The starting design is a 92-residue minibinder that lays its second and third helices against a largely helical patch of its target, the GTP-binding protein HSR1 from Bacillota. All structures and binding effects here are computed predictions, not measurements.

Target: MKEAIVIGRPNVGKTLLTINLAEFLGQRRVEVMFRPRDGAAYTRIYSIAQARADLVAETPHRTRCLQSLVLSVPRGKGVRKVVVTDTTGLCDEIHPSSAVRRAMADTIRSVARAVIILHVVDPLQPLSGVDLDILRFGQTQEGYALVANMMDLPGRAERLPELVRAARPAPVLAVSALKRTGLGEVRAFLRRHL

Starting design: SKKPLPQSKKEEFEQLLDDLRKEEMEKAKFSGLSVDKLIFIFDVKAHRVAIKYVLYLRQENYELTEKDIEDLVQIFLNMLDKYEKEVKELKA

The binder's Ile51, Val54, Val73 and Phe76 cover a nonpolar strip around the target's Ile108 and Val111, while acidic binder side chains pair with the target's Arg101, Arg109 and Arg113. Each variant is built on the best design so far, called the working design. Every residue mentioned with a number of 90 or above belongs to the target, and the rest to the binder.

## Variant 1: position 69

Proline goes in place of Ile69, which rests against the target's Arg109 and Ala112. With this change, the modelled complex seems about as tightly bound, and the working design stays. Pro69 touches Ala112 and Arg113, and the binder's Glu70 gains a salt bridge to Arg113, perhaps offsetting proline's usual cost in a helix.

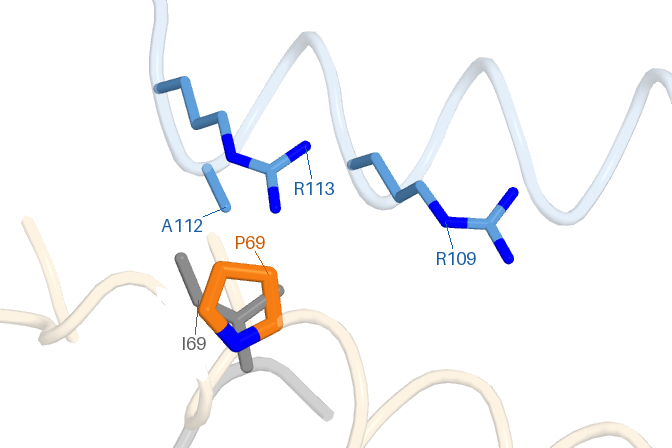
Proline (orange) in place of Ile69 (gray), with the target's Arg109, Ala112 and Arg113 in blue. Only one of the repeated predictions is pictured each time, with dashes for its possible hydrogen bonds; the text follows the consensus of the predictions, so the two can differ.

## Variant 2: positions 39 and 55

Methionine goes in place of both Ile39, which touches the target's Pro96, and Leu55, which touches Val111 and Phe137. Carrying both, the complex is predicted to be more stable, and this becomes the working design. Met39 keeps Pro96, while Met55 lies across Asp133, Ile134 and Phe137. Its flexibility may suit that helix, though either change could be responsible.

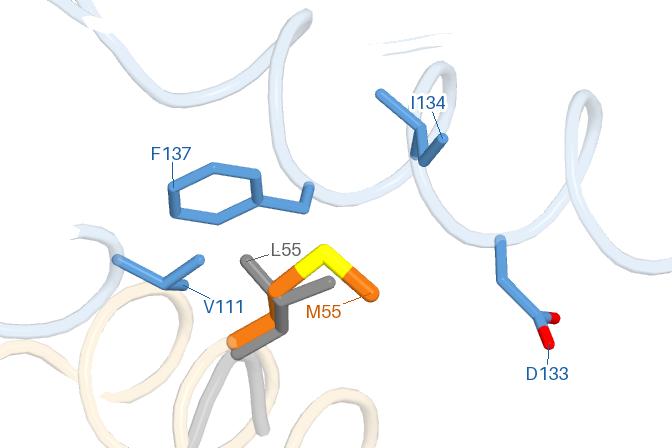
Methionine in place of Leu55, with the target's Val111, Asp133, Ile134 and Phe137.

## Variant 3: positions 58 and 64

This variant has tryptophan in place of Arg58 and isoleucine in place of Leu64, a loop residue touching the target's Ala112. Arg58 hydrogen-bonds to Gln141 and the backbone of Val111 and Ala114. In this binder, the pair greatly impairs predicted binding and is dropped. Trp58 keeps the Ala114 bond but shifts toward Ile117 and Tyr144, and Ile64 only grazes Ala112. The lost hydrogen bonds are a plausible cause.

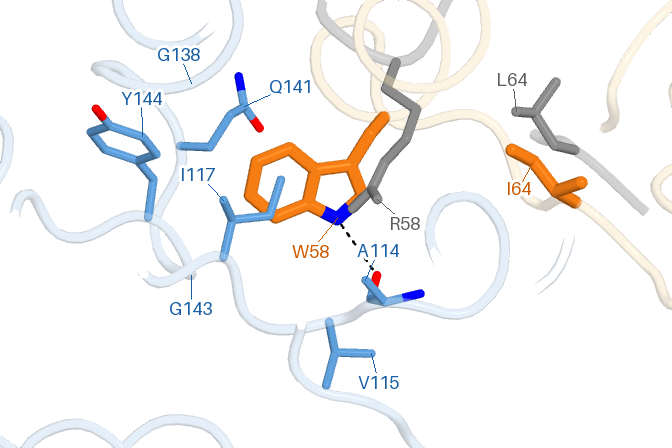
Tryptophan in place of Arg58 and isoleucine in place of Leu64, with the target's Ala114, Ile117, Gln141 and Tyr144.

## Variant 4: position 40

Histidine goes in place of Phe40, which now leans on the target's Pro96. The expected effect is stronger binding, so the change is kept. His40 merely brushes Asp92, and the contacts do not explain the gain.

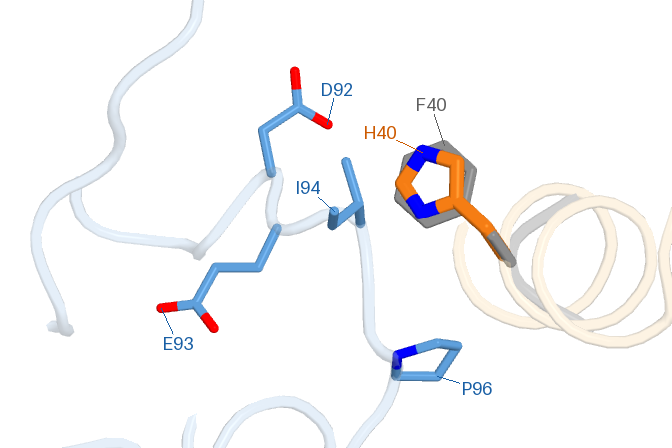
Histidine in place of Phe40, with the target's Asp92 and Pro96.

## Variant 5: position 58

Next comes leucine in place of Arg58, the hydrogen-bond donor at the end of the target's central helix. This binder is predicted to bind more weakly than the working design. Leu58 retains only the contact with Phe137, suggesting that nonpolar packing cannot substitute for arginine's hydrogen bonds.

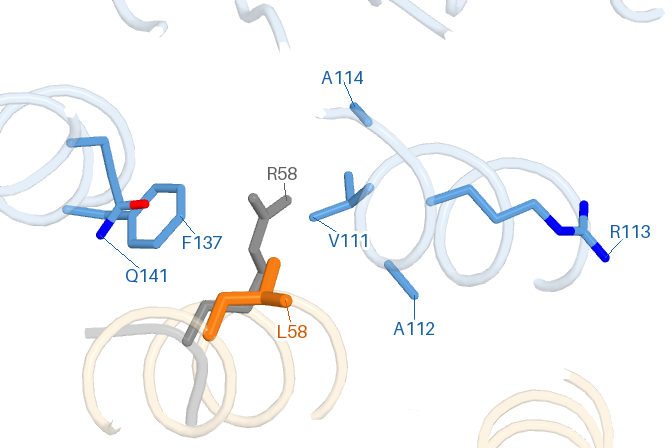
Leucine in place of Arg58, with the target's Val111, Ala114, Phe137 and Gln141.

## Variant 6: positions 47, 58, 64 and 77

Tryptophan goes in place of His47, lysine of Arg58, valine of Leu64 and isoleucine of Leu77. His47 touches the target's Met104, Thr107 and Ile108, and Leu77 touches Ala105. With these changes, the modelled complex seems more loosely bound, and none is kept. Trp47 adds Leu90, but Lys58 loses Phe137 and Gln141 despite still bonding to the backbone. Val64 and Ile77 also draw away, so the cost may be shared.

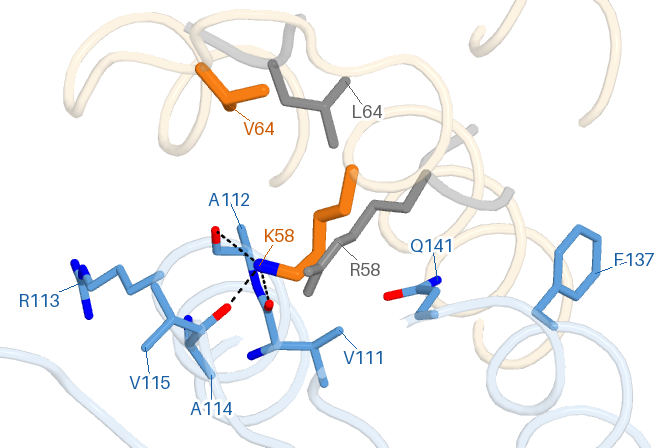
Lysine in place of Arg58 and valine in place of Leu64, with the target's Ala112, Ala114, Phe137 and Gln141.

## Variant 7: positions 43, 59, 73 and 80

Asparagine goes in place of Asp43, alanine in place of Leu80, and methionine in place of Gln59 and Val73. Asp43 and Leu80 contact the target's Arg101, Gln59 meets Phe137, and Val73 covers Ala105, Ile108 and Arg109. Carrying all four, the computed complex appears more stable and becomes the working design.

Met59 adds Arg136, Met73 keeps valine's partners, and the binder's Glu66 gains a salt bridge to Arg109. These gains may outweigh the Arg101 salt bridge lost at position 43, but no single change can take the credit.

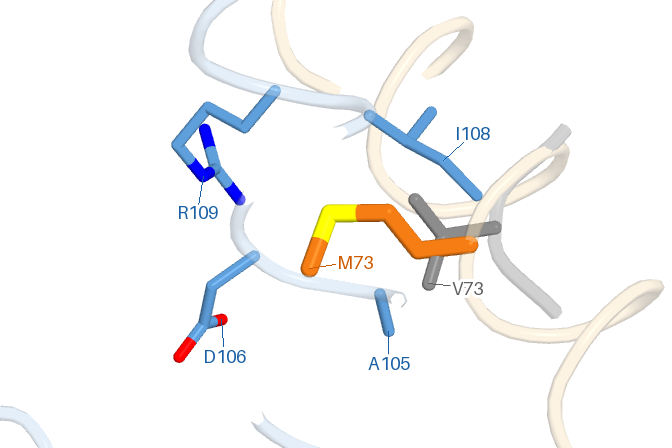
Methionine in place of Val73, with the target's Ala105, Ile108 and Arg109.

## Variant 8: positions 25 and 80

Isoleucine goes in place of Met25, off the interface in the first helix, and leucine in place of Ala80, beside the target's Arg101. Introduced together, they have essentially no effect on predicted binding and are not retained. Ile25 stays clear and Leu80 still touches Arg101, so extra bulk there seems unnecessary.

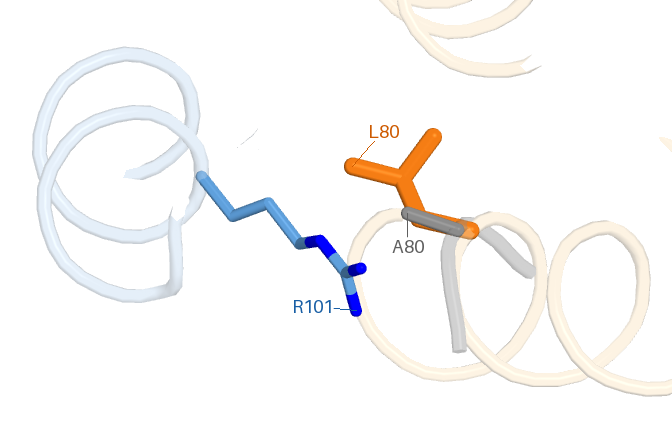
Leucine in place of Ala80, with the target's Arg101.

## Variant 9: positions 51, 58, 76 and 80

Methionine goes in place of Ile51, phenylalanine of Arg58, leucine of Phe76 and isoleucine of Ala80. Ile51 and Phe76 both press on the target's strip around Ile108. The expected effect is much weaker binding, and the set is discarded. No reliable bound arrangement emerges, so there are no contacts to interpret, although phenylalanine cannot supply arginine's hydrogen bonds.

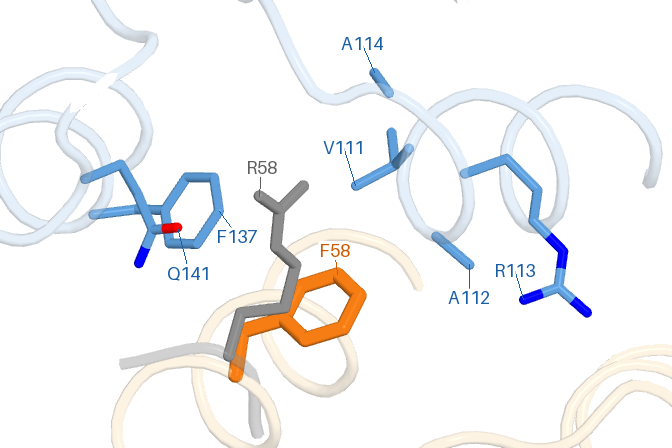
Phenylalanine in place of Arg58, with the target's Val111, Ala114, Phe137 and Gln141.

## Variant 10: positions 59, 66, 69 and 81

Here phenylalanine is in place of Met59, tyrosine of Glu66, leucine of Ile69 and asparagine of Asp81. All four originals contact target arginines, the acids through salt bridges. This binder is predicted to bind far more weakly than the working design. Phe59 moves to Thr140, Tyr66 loses steady contact, Leu69 leaves Arg109, and Asn81 holds Arg101 by a hydrogen bond alone. Lost charge pairing and packing may both contribute.

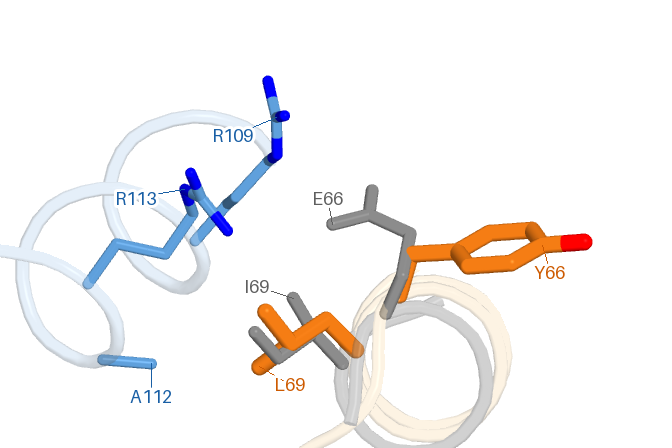
Leucine in place of Ile69 and tyrosine in place of Glu66, with the target's Arg109, Ala112 and Arg113.

## Variant 11: positions 48, 58, 73 and 76

Glutamate goes in place of Arg48, lysine of Arg58, leucine of Met73 and arginine of Phe76. Arg48 touches the target's Val130, while Met73 and Phe76 share Ala105 and Ile108. With these changes, the modelled complex seems much more loosely bound, and none is kept. Glu48 still meets Val130, but Lys58 loses Val111, Phe137 and Gln141, Leu73 loses Arg109, and Arg76 keeps only Ile108. A charge on this nonpolar strip is probably costly.

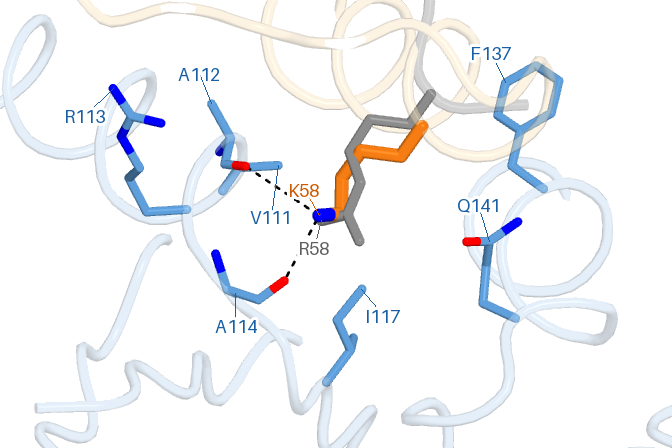
Lysine in place of Arg58, with the target's Val111, Ala112, Ala114 and Gln141.

## Variant 12: position 59

The sole change is phenylalanine in place of Met59, which lies against the target's Arg136 and Phe137. Carrying it, the computed complex appears far less stable, so methionine stays. Phe59 touches Thr140 instead, the binder's Arg58 loses Phe137 and Gln141, and Met55 loses Asp133. The rigid ring seems to unsettle its neighbours, which could also explain much of variant 10.

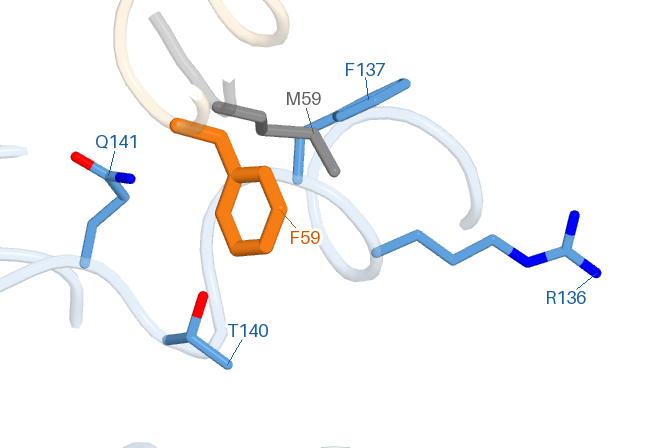
Phenylalanine in place of Met59, with the target's Arg136, Phe137, Thr140 and Gln141.

## Variant 13: positions 40 and 58

Tyrosine goes in place of His40, which now skims the target's Cys91 and Glu93, and histidine in place of Arg58. In this binder, they severely impair predicted binding and are dropped. Tyr40 gains backbone hydrogen bonds to Asp92 and Glu93, but His58 bonds only to Ala112, and the binder's His47 loses its bond to Met104. Histidine is probably too short to span arginine's partners.

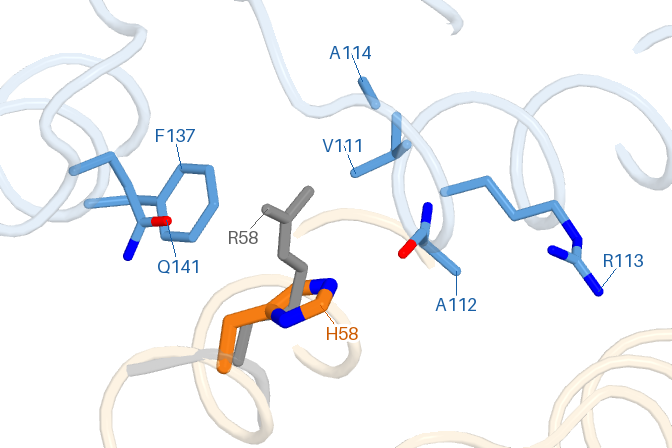
Histidine in place of Arg58, with the target's Ala112, Ala114, Phe137 and Gln141.

## Variant 14: positions 43, 54, 55 and 73

Isoleucine goes in place of Val54, which touches the target's Val111 and Ala112. Three starting residues also return: aspartate in place of Asn43, leucine of Met55 and valine of Met73. The expected effect is weaker binding, and the working design stands. Asp43 regains its Arg101 salt bridge and Ile54 adds Ile108. However, the salt bridges from Lys52 to Asp133 and from Glu66 to Arg109 disappear, as does Arg58's bond to Gln141, and these losses may matter more.

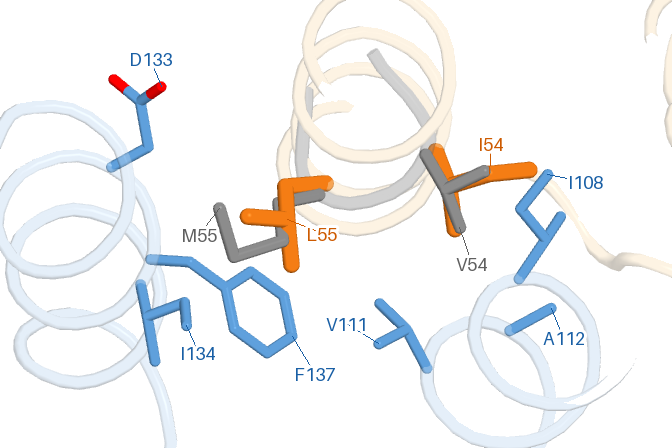
Leucine in place of Met55 and isoleucine in place of Val54, with the target's Ile108, Val111, Asp133 and Phe137.

## Variant 15: positions 44, 66, 69 and 84

Isoleucine goes in place of Val44, glutamine of Glu66, phenylalanine of Ile69 and serine of Glu84. Val44 grazes the target's Met104, Glu66 and Ile69 engage Arg109 and Arg113, and Glu84 pairs with Arg101. This binder is predicted to bind much more weakly than the working design. Ile44, Gln66 and Ser84 make only faint contact, and Phe69 shifts toward Ile108. Losing salt bridges at both ends of the binder's third helix is a likely contributor.

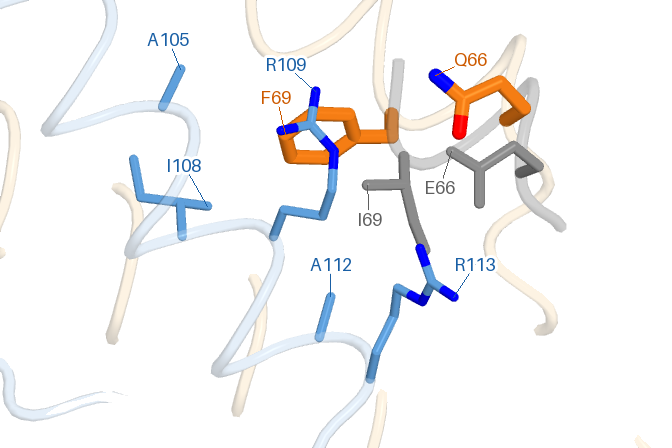
Phenylalanine in place of Ile69 and glutamine in place of Glu66, with the target's Ile108, Arg109 and Arg113.

## Variant 16: position 65

Glutamate goes in place of Thr65, a loop residue just within reach of the target's Arg113. With it, the modelled complex seems about as tightly bound, and threonine stays. Glu65 makes no lasting contact, so its charge presumably goes unused.

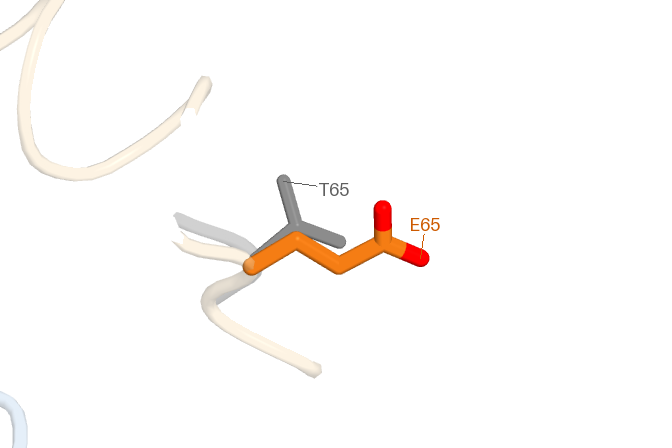
Glutamate in place of Thr65, with no target residue near enough to draw.

## What this target wants

The best design overall is variant 7, which combines Met39, His40, Asn43, Met55, Met59, Met73 and Ala80 and is predicted to bind far better than the start.

Final design: SKKPLPQSKKEEFEQLLDDLRKEEMEKAKFSGLSVDKLMHIFNVKAHRVAIKYVMYLRMENYELTEKDIEDLMQIFLNMADKYEKEVKELKA

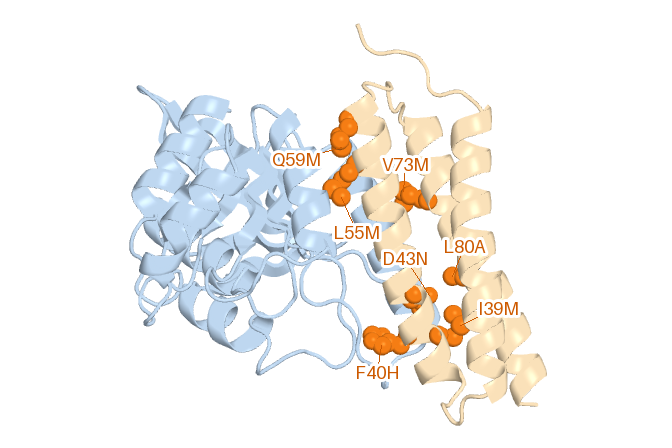
The final complex, with the target pale blue, the binder pale orange and side chains that differ from the start as orange spheres.

The predictions most consistently favor arginine at binder position 58, where it reaches both the target's backbone and Gln141. Every variant replacing it fares worse, even with lysine, though only leucine is tested alone. Beside it, they favor flexible methionines at 55 and 59 against the helix bearing the target's Phe137. Both arrive with other changes, but phenylalanine at 59 is enough to cause a large predicted loss.

In the middle, the favored design covers the target's Met104 to Ala112 with His47 and the nonpolar Ile51, Val54, Met73 and Phe76. Along the edge, acids at 66, 70, 81 and 84 meet the target's arginines. Histidine is preferred to phenylalanine at 40, while 25, 65 and 80 tolerate the changes tried. Judging from combined changes, the predictions also favor keeping positive charge out of position 76 and leaving the acids at 66, 81 and 84 charged.